Designing a minibinder against a bacterial receiver domain

The target is a bacterial protein containing a response regulator receiver domain. Its site combines a helical face, carrying Leu129, Leu132 and Tyr136, with neighboring strand and loop residues such as Ile92, Phe94 and Ile139. The binder, 78 residues long, meets it mainly through its second and third helices.

Target sequence: MKDQIQPLQILLLEDDDADVKAVQRTFKKAKIANPIIRAVDGVEGLEILRGTNGREKLNMPYLVLVDLNMPRMGGIDFIRELRADEELKKTIVFILTTSKSQEDKAKAYDLNVAGYIVKEVAGQDFLRLVELVDAYWRIVELPD

Starting binder: NDYAKKKELEKKYKEFEKRLEKLREKKKKATEENKKEIFKEILELGTEALNEIRKIKDPKERKRFKNLAEQILELFPQ

This is the structural model for those sequences.
């Protein structure tokens, strides 16, 4: 009998449906089959992570992809909320950018993130991180 | 034999622990020029640790290495 181990989940904070599709196409090209849970802004993202406002709480394992420009709560404020929350402060976060220029500007905020991803291109470092975190959680969840 | 395996495993644990401490110090002093290199070093150390965990059958040693791997992964958000 085969036990089900939860795959690493990707929480994607992105308000633009076209950009969500671009991320999904990038993941498909890179053969990343991990589930994507979409939030439209930082407020919804926090509600999912905390299980508040009627939302079902997202449990580990997950990592977060966040666009900086979203309504209500943008990516900068969202990440600052994560780092101030004792339960969420170690959350692995990648910032989604549209270009290297935007990436360089985002770095000035010193947001303590694992890295940056251009939305239409998955970098090898991100792919390796997804594989590593996914493998770690598969090993941690197996009894021995 | 079991004694030789245990001794080899302890040597590997100490090597990982030393590398982890070096990475912690590197991260504290990180610059924009070397952040990407540090990220890749963390990835490599974590990958090597997971490969060793897969080989470990002793529950106590497995738990020790899992805790080490967790500490390695915690370097990513910082």
């Amino acid at each position: 009998m085969k036990d089900q181990i939860q795959p690493l989940q990707i929480l994607l904070l992105e308000d633009d449906d076209a950009d969500v599709k671009a991320v999904q196409r990038t993941f498909k090209k890179a053969k990343i089959a991990n589930p994507i849970i979409r939030a439209v802004d930082g407020v919804e993202g926090l509600e999912i992570l905390r299980g508040t406002n009627g939302r079902e709480k997202l449990n580990m394992p997950y990592l977060v992809l966040v666009d900086l420009n979203m309504p209500r709560m943008g990516g900068i404020d969202f990440i600052r909320e994560l780092r101030a929350d004792e339960e969420l402060k170690k959350t692995i976060v990648f910032i989604l950018t549209t270009s290297k220029s935007q990436e360089d500007k985002a770095k000035a905020y010193d947001l303590n993130v694992a890295g940056y991803i251009v939305k239409e291109v998955a970098g090898q470092d991100f792919l390796r991180l997804v594989e590593l975190v996914d493998a770690y959680w598969r090993i941690v969840e197996l009894p021995d | 034999n079991d004694y030789a395996k245990k001794k080899e495993l302890e040597k590997k644990y100490k090597e990982f622990e030393k590398r982890l401490e070096k990475l912690r110090e590197k991260k504290k002093k990180a610059t924009e020029e070397n952040k990407k290199e540090i990220f890749k070093e963390i990835l490599e150390l974590g990958t090597e640790a997971l490969n060793e965990i897969r080989k470990i059958k002793d529950p106590k040693e497995r738990k020790r290495f899992k805790n080490l791997a967790e500490q390695i992964l915690e370097l990513f958000p910082q």

All structures and binding outcomes here are predictions, with no affinity measurements behind them. Residues numbered 78 or lower belong to the binder, and higher numbers to the target. Each design is built on and compared with the working design, the best so far.

The first change, A69L, is predicted to be advantageous and enters the working design. Ala69, on the binder's third helix, already rests against the target's Tyr136, and leucine keeps that partner. Its larger nonpolar side chain probably covers the ring more fully, although the binder's Leu50 loses its own contact with it.

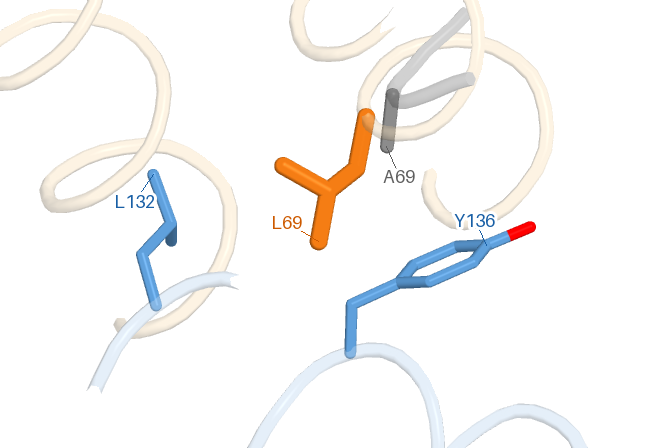
A69L near target Leu132 and Tyr136, with the old side chain gray, the new one orange and target residues blue. Only one of the repeated predictions is pictured each time, with dashes for its possible hydrogen bonds; some don't hold up in repeat predictions, and the text doesn't count them.

With G46W, the binder is predicted to bind much worse, and the change is dropped. Gly46, on the second helix, only grazes the target's Leu132, and the tryptophan version has no reliable pose. Glycine may be what lets this helix lie close to the target, with too little space for a large ring.

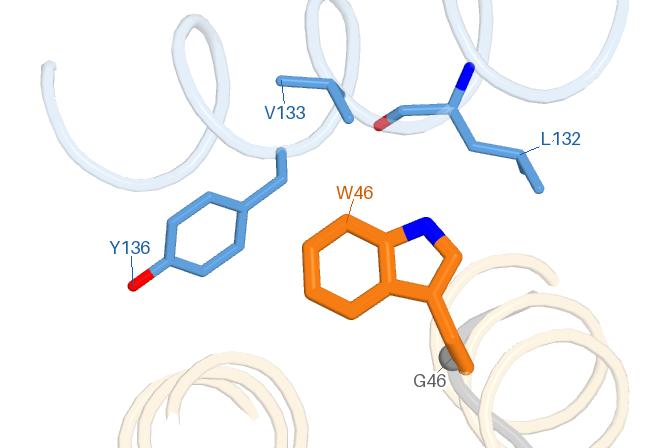
G46W beside target Leu132, Val133 and Tyr136.

The pair L69I+Q78H is predicted to be tolerated, with no gain, so the working design stands. Isoleucine still leans on Tyr136. At the binder's tip, where glutamine only brushes Asn112 and Val113, histidine packs against Asn112 and forms a hydrogen bond with it involving backbone. Meanwhile Lys66 loses its hold on Ile139, so gains and losses may cancel.

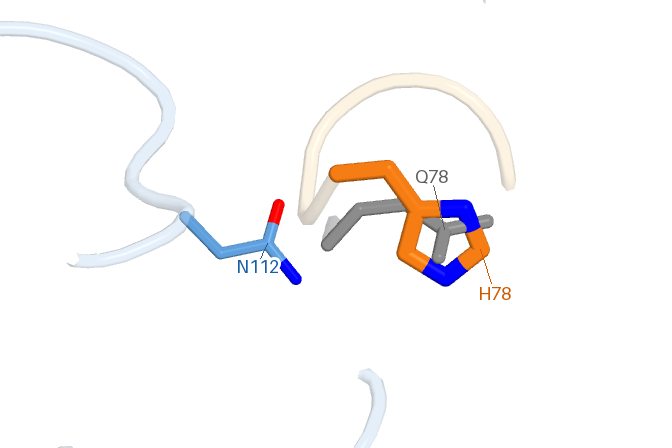
Q78H beside target Asn112.

F76L is also predicted to be tolerated and is not adopted. Phe76, late in the third helix, lies against the target's Ile92 and Leu129, while the smaller leucine reaches only Leu129. Pro77 loses its packing and the Glu44 salt bridge to Arg128 disappears, at little apparent cost.

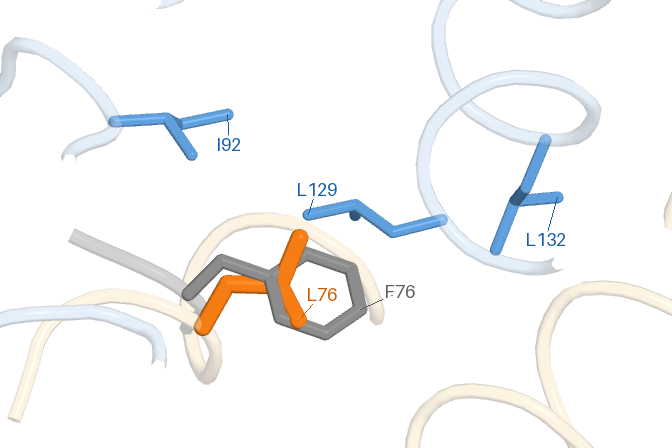
F76L among target Ile92, Leu129 and Leu132.

G46F is predicted to be severely damaging and is set aside. As with tryptophan, glycine's light touch on Leu132 gives way to a complex that cannot be modelled with confidence. Both aromatic rings point toward crowding as the cause.

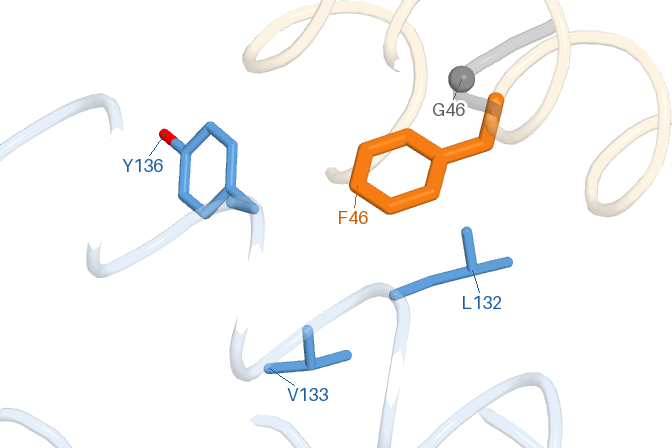
G46F beside target Leu132, Val133 and Tyr136.

The design carrying R54S is predicted to bind far worse, so arginine stays. In the working design Arg54, on the second helix, hardly contacts the target's Ala135, yet serine leaves no dependable pose. The contacts do not explain this; serine's weaker preference for helices is one possibility.

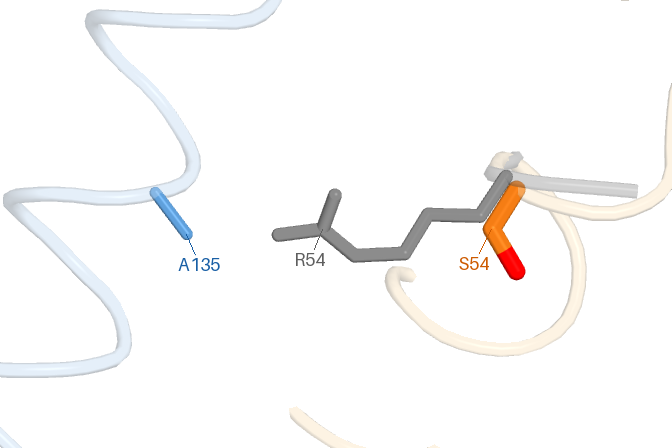
R54S near target Ala135, with the variant laid onto the earlier design's pose.

Together, E74D+Q78M are predicted to bind better and become part of the working design. On the third helix, Glu74 only skims the target's Lys90 at this stage, whereas the shorter aspartate forms a salt bridge with it. Met78 stays as loosely associated with Asn112 and Val113 as glutamine was. Elsewhere, Glu32 gains packing against Lys107 and Pro77 leaves Ile92. The charge pair is a plausible reason, but neither change is tested alone.

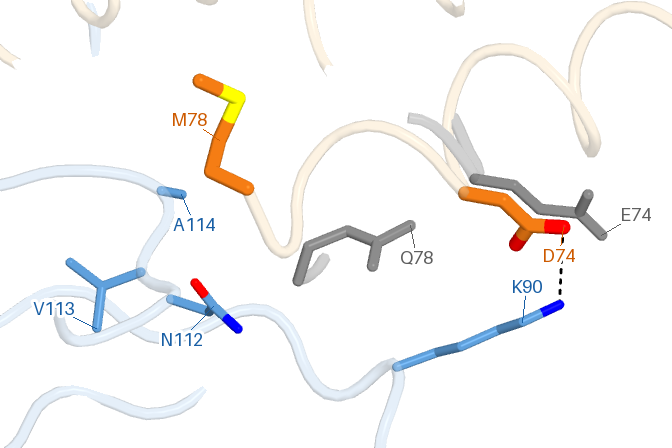
E74D+Q78M near target Lys90, Asn112, Val113 and Ala114.

On this new background, F76L is predicted to bind worse and is not kept. Phenylalanine now spans Ile92, Leu129 and Leu132, and leucine misses Leu132. The salt bridges from Glu44 to Arg128 and from Asp74 to Lys90 also go. The latter was absent when this change was tolerated, which may explain why the same substitution now has a cost.

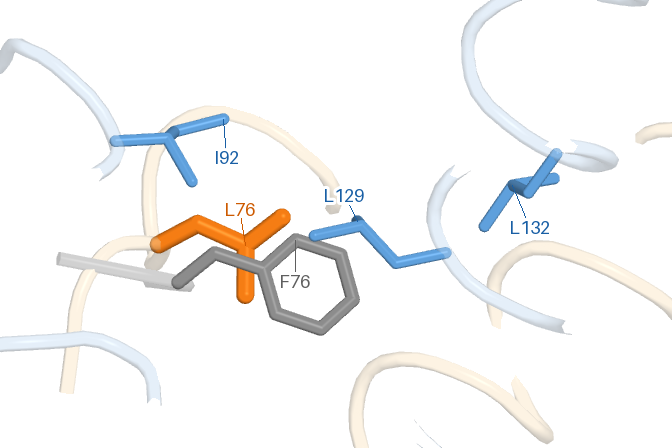
F76L in the updated binder, among target Ile92, Leu129 and Leu132.

F76Y adds only a hydroxyl, yet is predicted to be highly damaging and is discarded. Tyrosine keeps Leu129 and reaches Ala114 but gives up Ile92 and Leu132. The binder's Phe39 also shifts from Phe94 and Asp125 toward Val113, and a new hydrogen bond from Glu70 to Tyr136 does not compensate. A polar group probably fits poorly in this hydrophobic patch and displaces the surrounding packing.

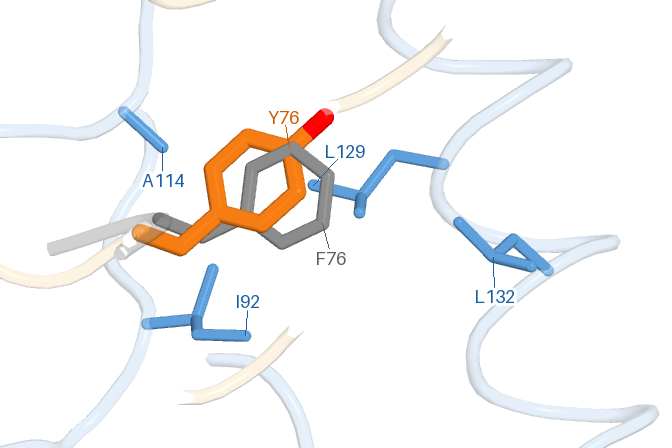
F76Y among target Ile92, Ala114, Leu129 and Leu132.

L50V is predicted to leave binding about the same, so leucine remains. From the second helix, Leu50 touches the target's Leu132, Ala135 and Ile139. Valine retains Ala135 and Ile139, and the Glu44 salt bridge is lost. A somewhat smaller nonpolar group appears sufficient here.

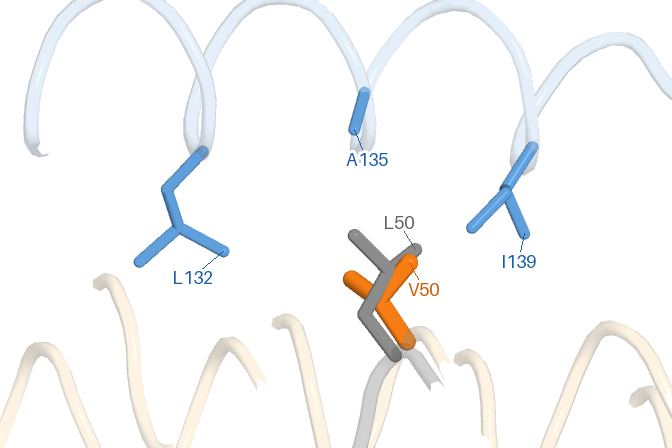
L50V facing target Leu132, Ala135 and Ile139.

For F76R, binding is predicted to be much worse, and the working design is unchanged. No credible pose replaces phenylalanine's packing on Ile92, Leu129 and Leu132. Burying a charge among these nonpolar side chains would be costly, which agrees with the tyrosine result.

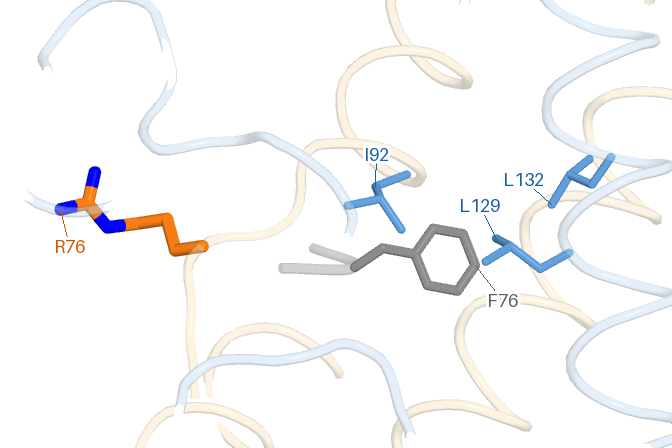
F76R near target Ile92, Leu129 and Leu132, with the variant laid onto the earlier design's pose.

L50W is predicted to be very damaging and goes no further. Where leucine fits among Leu132, Ala135 and Ile139, tryptophan yields no trustworthy complex. Given the tolerance of valine, this space seems to accept shrinking more readily than added bulk.

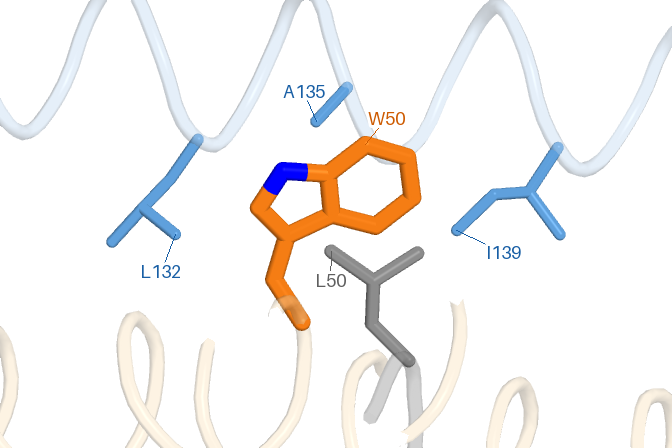
L50W facing target Leu132, Ala135 and Ile139.

P77A is predicted to bind better and is carried forward. Near the end of the third helix, proline packs on the target's Lys90 and makes a backbone hydrogen bond with Val113. Alanine keeps only the Lys90 contact, but neighboring Phe76 now packs on Ala114 and bonds to it backbone to backbone, while leaving Leu132. Glu32 gains a salt bridge to Lys107 and moves away from the like-charged Asp110, though Lys35 loses its bridge to Asp110. Removing proline's rigid ring may let the helix end settle more favorably.

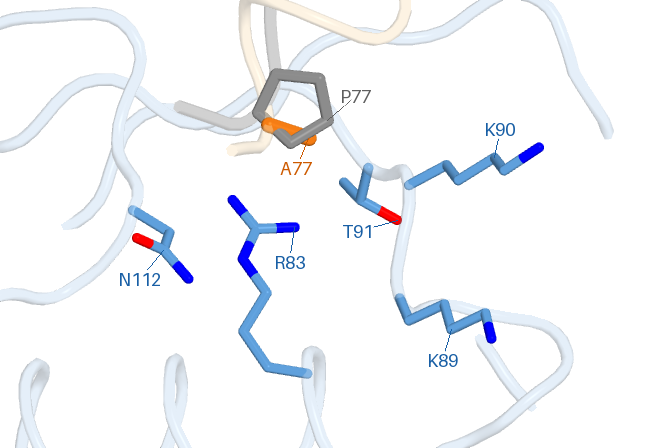
P77A near target Lys89, Lys90, Thr91 and Asn112.

The charge reversal E44K is predicted to be tolerated, without improvement, and is left out. Glu44, on the second helix, pairs with the target's Arg128, whereas lysine finds no lasting partner. That salt bridge seems to contribute little, perhaps because water competes for both charges.

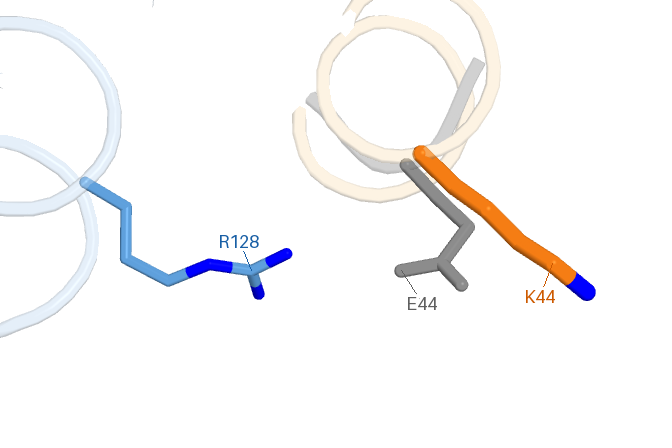
E44K near target Arg128.

The combination L43I+L69R is predicted to bind far worse and is rejected. On the second helix, isoleucine keeps Leu43's contacts with Arg128 and Leu129 but not Asp125. Arg69 still packs on Tyr136 and adds a hydrogen bond to its backbone. Farther off, Glu32 loses Lys107 and Phe39 loses Ala114, despite new contacts with Tyr109 and Tyr136. The binder appears to shift, but either change could be responsible.

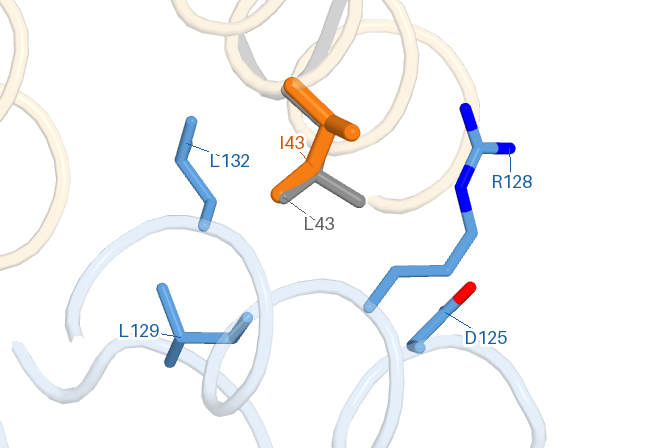
L43I beside target Asp125, Arg128, Leu129 and Leu132.

E70G is predicted to be advantageous and joins the working design. Glu70, on the third helix, packs against the target's Tyr136, which glycine scarcely reaches. Instead, Lys66 comes onto that ring and Leu73 gains Val133, although Lys66 gives up a salt bridge with Asp144. Removing the glutamate side chain may allow its neighbors a closer fit.

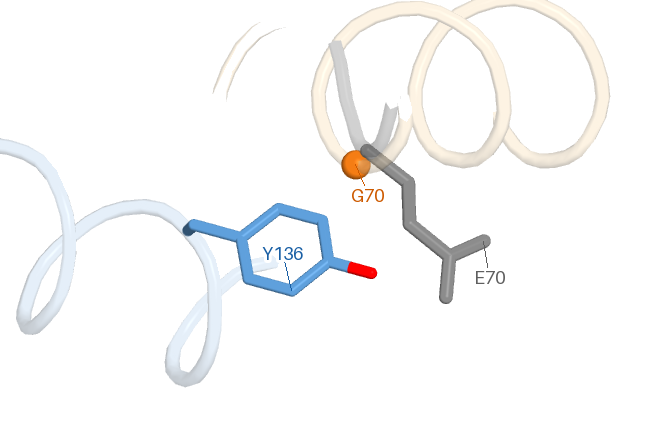
E70G beside target Tyr136.

With L69F+M78F, the binder is predicted to bind much worse, and neither change is retained. Phe69 adds Leu132 to leucine's contact with Tyr136, and Phe78 packs on Lys90 where methionine only brushed Asn112. However, Leu73 loses Val133. The added bulk may disturb the close fit, though the effects of the two rings cannot be separated.

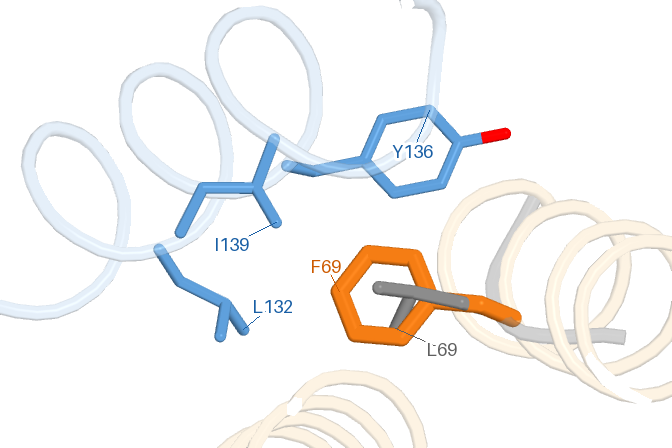
L69F near target Leu132, Tyr136 and Ile139.

The best design overall carries A69L+E70G+E74D+P77A+Q78M. It is predicted to bind far better than the starting binder, and its interface is modelled with confidence.

Final binder: NDYAKKKELEKKYKEFEKRLEKLREKKKKATEENKKEIFKEILELGTEALNEIRKIKDPKERKRFKNLLGQILDLFAM

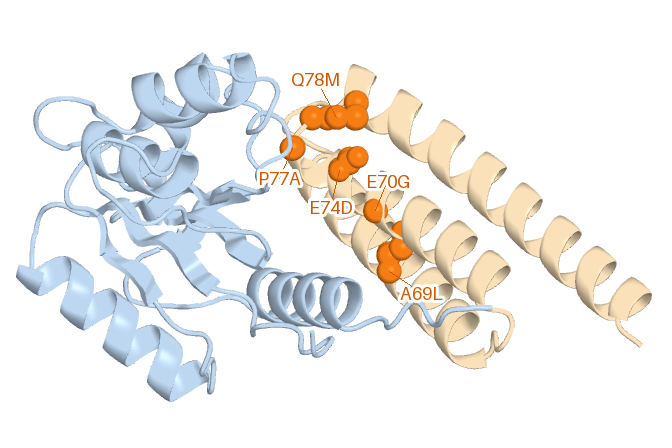
The final complex, with the target pale blue, the binder pale orange and side chains that differ from the start as orange spheres.

For this target, the predictions favor a closely fitted nonpolar core. The binder's Phe76 lies on the target's Ile92, Ala114 and Leu129, with Phe39 and Leu43 also covering Leu129. Leu69 and Leu73 meet Tyr136, while Leu50 and Ile53 meet Ile139. Phenylalanine is the most dependable choice at 76, and medium aliphatic side chains suit 50 and 69. Small residues are favored around this core: glycine at 46 and 70, and alanine over proline at 77.

Around the edge, the favored design pairs the binder's Asp74 with Lys90, Glu32 with Lys107 and Lys66 with Glu141, while the pairing of Glu44 with Arg128 appears dispensable. The predictions argue against aromatic bulk at 46, tryptophan at 50, tyrosine or arginine at 76, and serine in place of Arg54. Arginine or phenylalanine at 69 also calls for caution, although each appears only alongside another change.